# Mutations in a minibinder against a Hungatella hathewayi AraC/XylS-type protein

The target was an HTH araC/xylS-type domain-containing protein from Hungatella hathewayi; the sequence used may represent a single domain. The site addressed was largely helical, with nonpolar side chains interspersed among polar and charged ones.

Target sequence: MTAEQANVHPYYLGKISAKFSFRIDALTNPEHKTRIMQDMIRQYCLLIQNHAECEYSRLIQRVLIMIEANLASDLSLKAIAGELNINASYLSHLFKKEVGITLTEYVNKTRIEESLVCLNGTDMQIQAIGQKVGIYDLAYFTKLFKKQIGMSPSDYRKSIRSPSGA

Starting binder, 63 residues: MPEVIDELFEIVLFGFQNGKSVDKIVKESTDYLLEASKEDPRVLRFVDHILFLVFRSVERALR

Here is the predicted structure of the unmutated complex.
Amino acid sequence: MTAEQANVHPYYLGKISAKFSFRIDALTNPEHKTRIMQDMIRQYCLLIQNHAECEYSRLIQRVLIMIEANLASDLSLKAIAGELNINASYLSHLFKKEVGITLTEYVNKTRIEESLVCLNGTDMQIQAIGQKVGIYDLAYFTKLFKKQIGMSPSDYRKSIRSPSGA
Amino acid sequence: MPEVIDELFEIVLFGFQNGKSVDKIVKESTDYLLEASKEDPRVLRFVDHILFLVFRSVERALR
């Protein structure tokens, strides 16, 4: 006897079940019991919603892979849309709808996150770090870094290199 | 207990089919389970099993 399998990965449902495997009925606080039960129901609901959205985000998955693989390259909307042979306005709208921020904002955020790796792990000059992550104007790199991190790249590097434990 | 599973399945499936928010579905499902547990304490004892079965069935029905 063979049951037809749905196209949903059953272990995602099992992961929610395992996360809440401790016994809800053993809890003594009624408000805590109710909150845990609500959280479990909510996580199942979100899994079902997110699975439906994942199907039509295949294009966006390709875009995210391109960004990760080519961080220092031209990742403008025009360049990515051209590489994928699609309409730029369509890509722009779909990316913001699915990801929640614009393509440009996402690229900049990712580049700044990668620059933290360089700042933590190397002695590279700040301008060289910007170039390595694809932001070639030092003033613009500094501006984006401050917006996201809350301080300049050089101030950040000083803060992580202060003697904290000797 | 089969009656609880069937009723909860209808509450959740109807919620999705009629575009109710996640918060609304969570509230209605929670309210039902708490009321059912007053008549059968096994409802809360096995709530994790009940929820898994219901949501697996809901996911299949929405395909």

All structures and outcomes here are model predictions, and none was tested experimentally. Each candidate was compared with the template, the best design up to that point. Mutations always refer to the binder.

## V22D + T30L

In binder helix 2, Val22 packed against target Arg42, Cys45 and Leu46, and Thr30 against target Gln38. Predicted binding worsened with both replaced. Asp22 kept Cys45 and hydrogen-bonded to target Gln49, while Leu30 added target Thr34 and Met37. Binder Leu33 lost Met37. A carboxylate may suit the partly nonpolar patch poorly, but neither mutation was isolated.

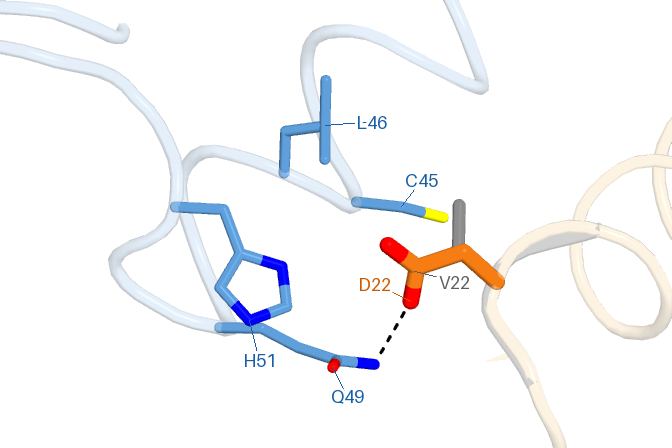
V22D near target Cys45, Leu46, Gln49 and His51, with the old binder overlaid on the new pose (old side chain gray, new orange, target residues blue). These views use one predicted model apiece and draw its polar contacts as dashes; the description keeps to bonds found in a majority of the models.

## R45K

Arg45, in binder helix 3, packed on target Asp25 and lay near the like-charged target Arg23. Once R45K was made, the modelled interaction was preserved. Lys45 only grazed Asp25, and binder Phe52 gained target Gly14. Retaining a long, positive side chain probably limited the effect.

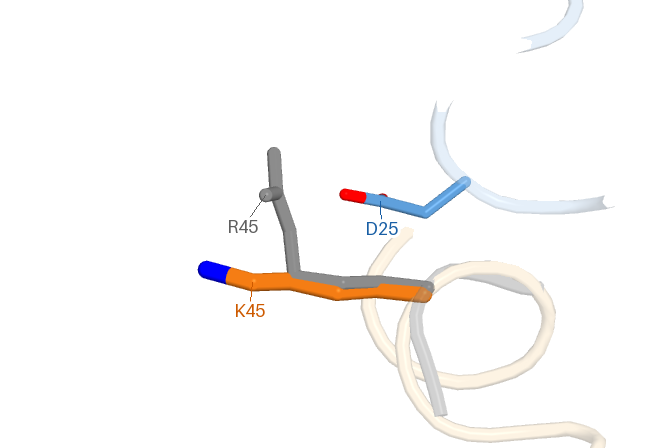
R45K beside target Asp25, with the old binder overlaid on the new pose.

## D48P

Asp48, in helix 3, made only marginal contact with target Met40. The proline variant was predicted to be on par with the template. Pro48 packed on Met40, a nonpolar pairing that apparently added little here.

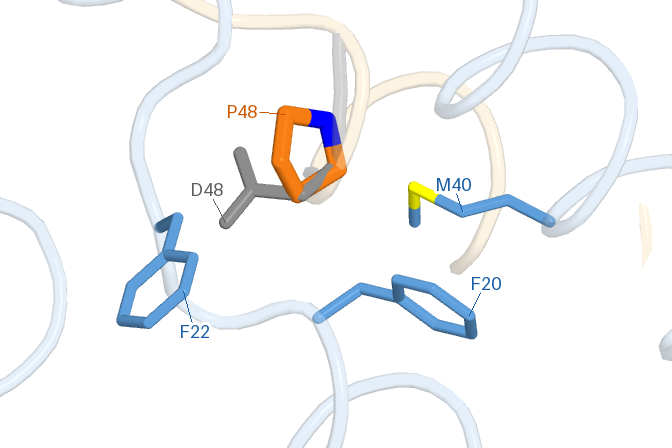
D48P near target Phe20, Phe22 and Met40, with the old binder overlaid on the new pose.

## H49I

His49, in helix 3, had no persistent target contact. H49I strengthened the predicted interaction, and this candidate became the template. Ile49 packed against target Leu116, Ile149 and Tyr156, suggesting that a branched hydrocarbon suited this hydrophobic patch better than a polar imidazole. Binder Arg42 also gained a hydrogen bond to the target Ser162 backbone, and binder Arg56 reached target Val117.

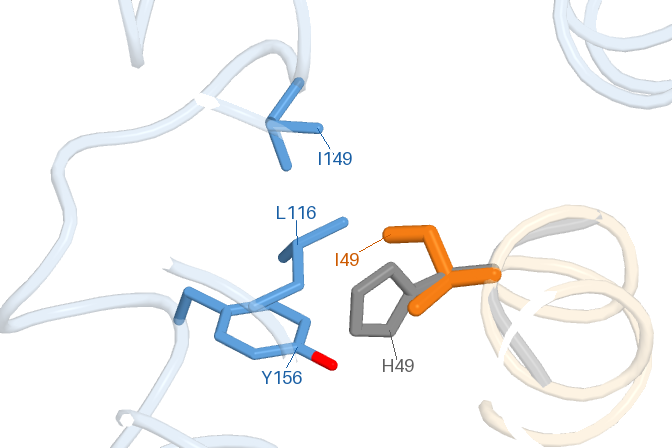
H49I among target Leu116, Ile149 and Tyr156, with the old binder overlaid on the new pose.

## M1L

Met1, at the binder's N-terminus, rested on target Ile160. With leucine there, computed binding held steady. Leu1 made the same contact, as expected of a similarly hydrophobic residue, and binder Arg63 gained a salt bridge to target Glu68.

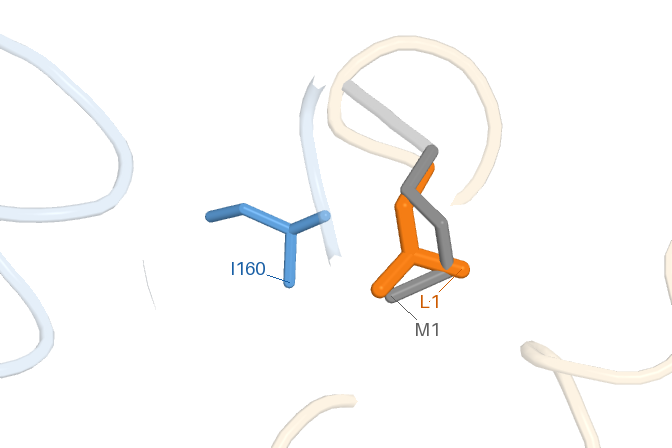
M1L beside target Ile160.

## D23W + F52V

Asp23, in helix 2, formed a salt bridge with target Arg42; Phe52, in helix 3, packed on target Leu13, Gly14 and Glu113. After both substitutions, the modelled interaction remained comparable. Trp23 found no lasting partner, Val52 kept only Glu113, and binder Arg56 lost Val117. A new salt bridge between binder Asp48 and target Arg23 may have offset these losses.

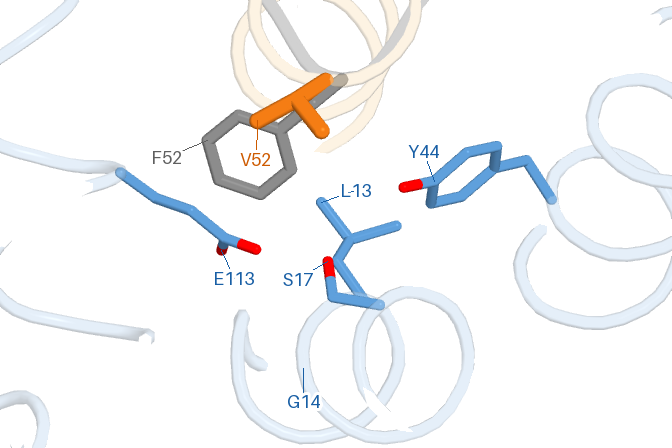
F52V with target Leu13, Gly14, Ser17, Tyr44 and Glu113.

## F55Y

Phe55, in helix 3, lay against target Ile41, Tyr44, Cys45 and Ile48. F55Y was expected to bind about as well as the template. Tyr55 kept all but Ile41, so the shared aromatic ring probably supplied most of the useful packing.

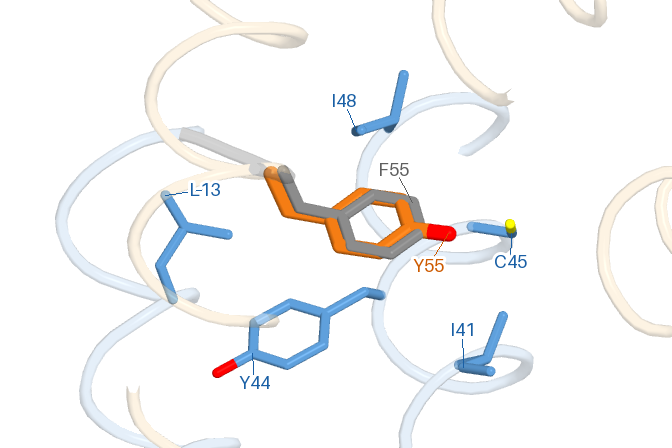
F55Y with target Leu13, Ile41, Tyr44, Cys45 and Ile48.

## M1P + F52M

Met1 touched target Ile160, and Phe52 touched target Leu13, Gly14 and Glu113. This pair left the predicted interaction essentially unchanged. Pro1 had no stable contact and Met52 retained only Glu113. Binder Arg42 shifted its hydrogen bond from the backbone of target Ser159 to that of Ile160, perhaps compensating.

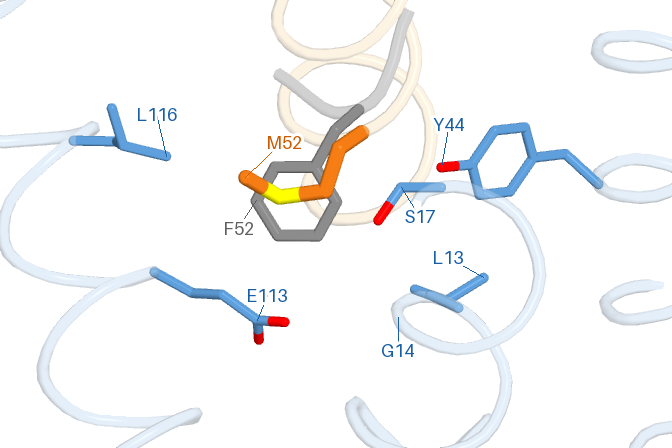
F52M with target Leu13, Gly14, Ser17, Tyr44, Glu113 and Leu116.

## L53W

Leu53, in helix 3, packed on target Leu116, Val117 and Asn120. Tryptophan at this position worsened predicted binding. Trp53 merely brushed those residues, and binder Arg56 lost Val117. The rigid indole was probably too bulky to settle where leucine had fitted.

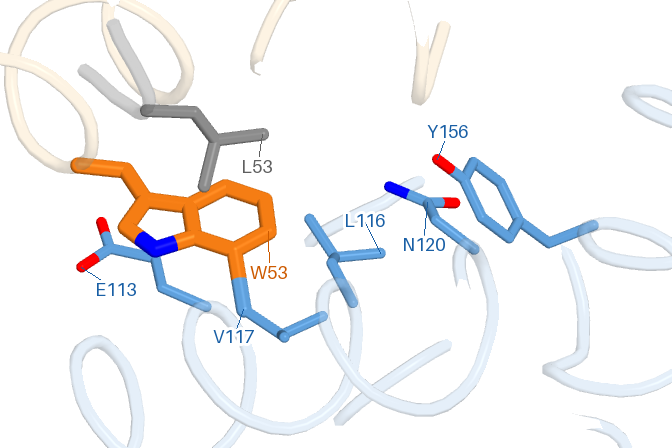
L53W with target Glu113, Leu116, Val117, Asn120 and Tyr156.

## F55Q + E59L

Phe55 covered target Ile41, Tyr44, Cys45 and Ile48, while Glu59, a turn further along, touched target His9 and Ile48. Once both were mutated, the modelled interaction was undermined. Gln55 lost Ile41 and Cys45, and Leu59 lost His9. Given the tolerance for Tyr55, removal of the ring is a plausible cause, although E59L may have contributed.

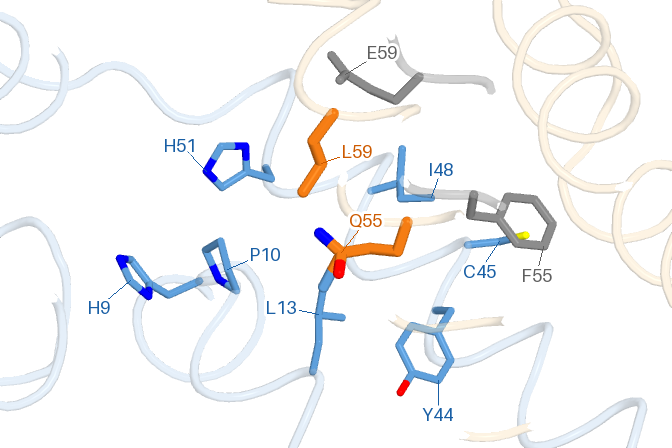
F55Q + E59L with target His9, Pro10, Leu13, Tyr44, Cys45, Ile48 and His51.

## F14R

Phe14, in helix 1, made no regular contact with the target. The F14R candidate was predicted to be a better binder and became the template, retaining Ile49. Arg14 also lacked a steady partner, so direct contacts did not explain the gain. Elsewhere, binder Thr30 reached target Met37, while the backbone of binder Arg45 hydrogen-bonded to target Arg23 and binder Asp48 packed on it. The effect was presumably indirect.

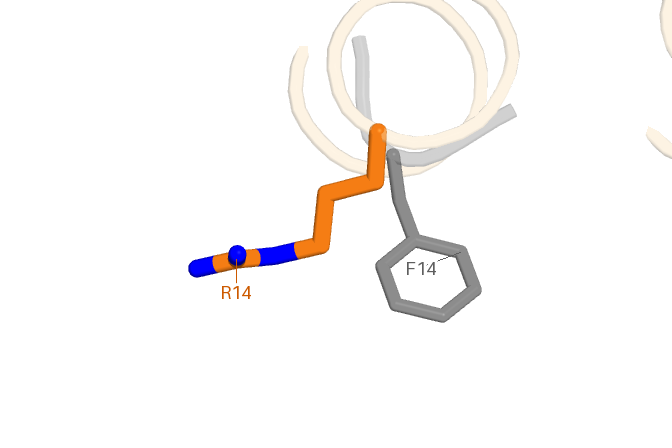
F14R, with no target residue close enough to be drawn.

## M1L + R63Y

At the binder's termini, Met1 touched target Ile160 and Arg63 formed a salt bridge with target Glu68. Together, these mutations weakened the computed interaction. Leu1 kept Ile160; Tyr63 packed on target His51 and hydrogen-bonded to the target Ile48 backbone. Binder Asp48 lost target Ile24 and Met40. Because M1L had been neutral on an earlier template, suspicion fell on R63Y and the lost charge pair.

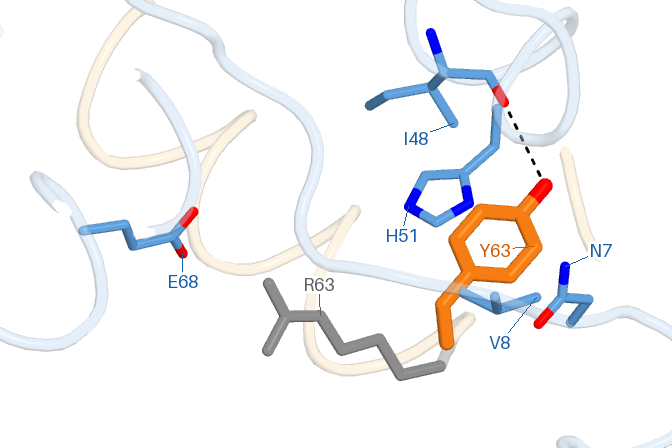
R63Y with target Asn7, Val8, Ile48, His51 and Glu68.

## L51H + V58Y

In helix 3, Leu51 packed against target Met40, Ile41 and Tyr44, and Val58 against target Ile48. Predicted binding worsened sharply. The complex could not be modelled with confidence, so new contacts could not be assigned. Burial of a polar histidine, crowding by tyrosine, or both may have been responsible.

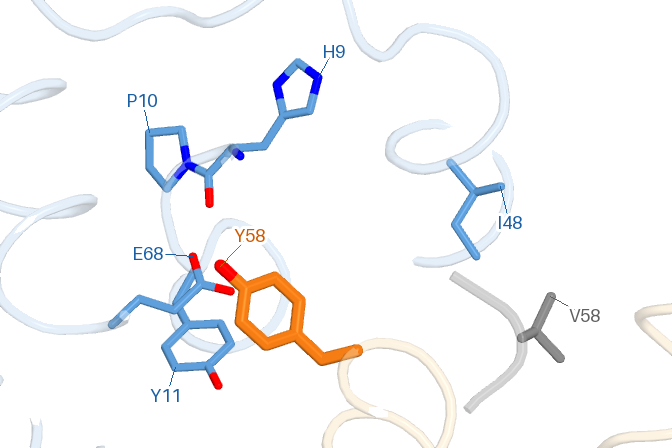
V58Y near target His9, Pro10, Tyr11, Ile48 and Glu68, with the variant overlaid on the earlier design's pose.

## D48P + E59R

Asp48 now touched target Arg23, Ile24 and Met40, forming a salt bridge with Arg23; Glu59 touched target Ile48. With both mutations made, the modelled interaction stayed at the template's level. Pro48 packed on target Phe22 and Met40, and Arg59 on target Tyr12. Binder Arg45 gained a main-chain hydrogen bond with target Asp25, but binder Thr30 and Leu34 lost target Met37. Gains and losses apparently balanced.

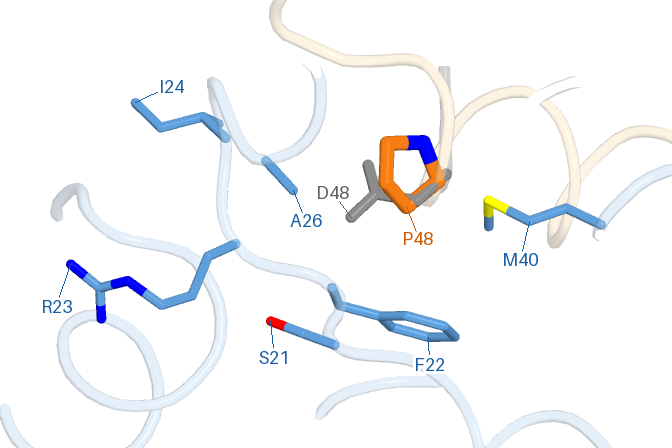
D48P with target Ser21, Phe22, Arg23, Ile24, Ala26 and Met40.

## F46M

Phe46, in helix 3, lay against target Met151, Tyr156 and Ser159. F46M was predicted to be a far poorer binder. Met46 kept only Tyr156, and binder Arg45 and Asp48 lost their bonds to target Arg23. A flexible chain probably could not replace the broad ring, which may also have steadied neighbouring contacts.

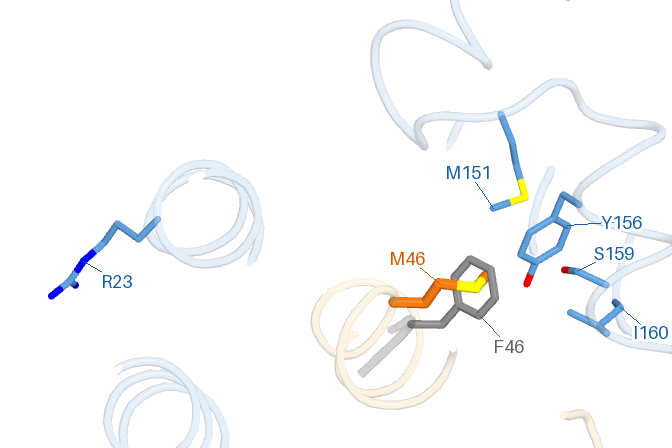
F46M with target Arg23, Met151, Tyr156, Ser159 and Ile160.

## D48P + F52M

Asp48 contacted target Arg23, Ile24 and Met40, while Phe52, a turn away, now touched only target Glu113. The combination greatly strengthened the predicted interaction and became the template, retaining Arg14 and Ile49. Pro48 and Met52 both packed on target Phe22, and Met52 also touched target Glu113 and Leu116. Binder Arg45 gained packing on target Ile24 and a main-chain hydrogen bond with target Asp25. Each mutation had appeared in neutral candidates, suggesting cooperation around Phe22, although neither was tried alone on this template.

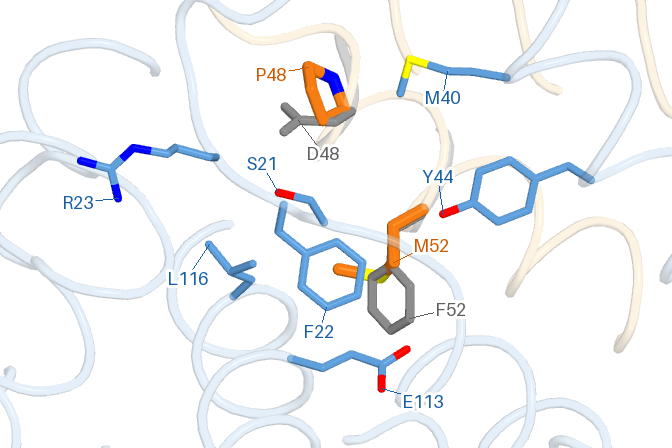
D48P + F52M with target Ser21, Phe22, Arg23, Met40, Tyr44, Glu113 and Leu116.

## R14Y + P48S

Arg14 had no lasting target contact, and Pro48 packed on target Phe22. With these replaced, computed binding was much worse. Tyr14 likewise had no steady partner. Ser48 hydrogen-bonded to the backbone of target Ser21 and Phe22, but binder Arg45 lost its Ile24 packing and its main-chain bond with Asp25. Losing proline's rigid, nonpolar ring may have disturbed the fit to this target loop; restoring an aromatic residue at position 14 may also have mattered.

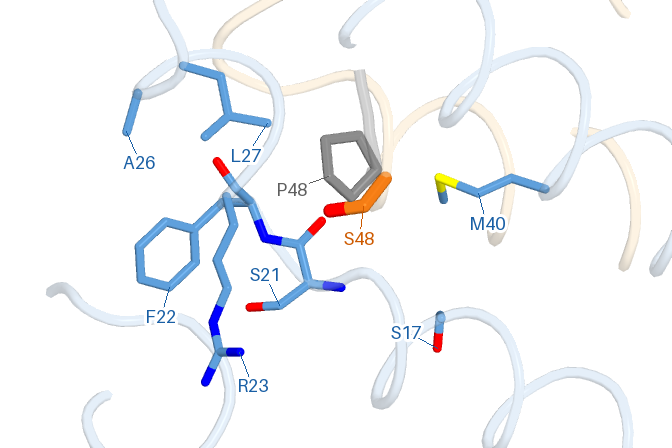
P48S with target Ser17, Ser21, Phe22, Arg23, Ala26, Leu27 and Met40.

## I25L

Ile25, in helix 2, packed on target Cys45. Once I25L was made, the predicted interaction was weakened. Leu25 kept Cys45, but binder Arg45 lost target Ile24 and binder Val58 lost target Ile48. The altered branching may have shifted the binder's helices, since the local contact offered no explanation.

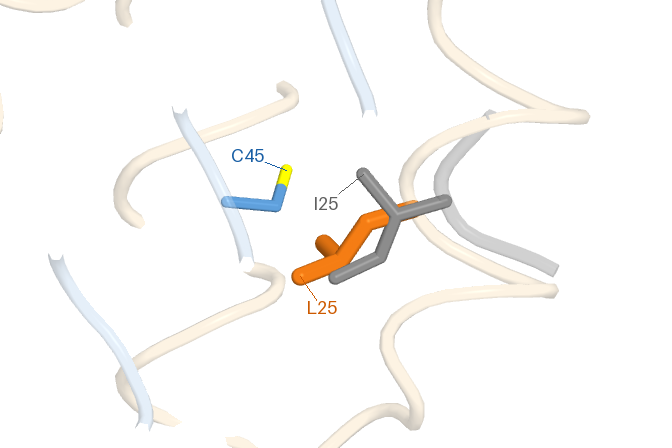
I25L beside target Cys45.

## The final design and the target's preferences

The best design overall carried F14R + D48P + H49I + F52M. It had a confidently modelled interface and was predicted to bind far better than the starting binder.

Final sequence: MPEVIDELFEIVLRGFQNGKSVDKIVKESTDYLLEASKEDPRVLRFVPIILMLVFRSVERALR

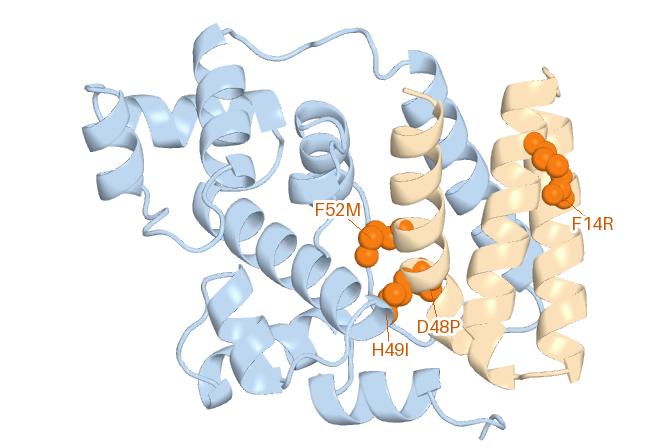
The final complex, with the target pale blue, the binder pale orange and side chains differing from the start as orange spheres.

The predictions favored a largely hydrophobic face on binder helix 3. They favored aromatic Phe46 against target Met151 and Tyr156, aliphatic Ile49 against target Leu116, Ile149 and Tyr156, and Pro48 together with Met52 around target Phe22. Leucine was preferred to tryptophan at position 53, beside target Val117 and Asn120. Along the target helix spanning Met40 to Ile48, the best design kept nonpolar Leu51 and Val58, beta-branched Ile25 and Phe55, where tyrosine was also tolerated.

Charged residues complemented this packing: binder Asp23 paired with target Arg42, Arg45 with target Asp25, and Arg56 with target Glu113 and Glu114, although candidates lacking Asp23 or Arg45 held level on earlier templates. Away from the interface, arginine was favored over phenylalanine at position 14.

The predictions argued against removing the ring at position 46, enlarging Leu53 or changing the branching of Ile25. Less certainly, because these were tested only in pairs, they disfavored polar replacements for Val22, Pro48, Leu51 or Phe55, and tyrosine at positions 14, 58 or 63.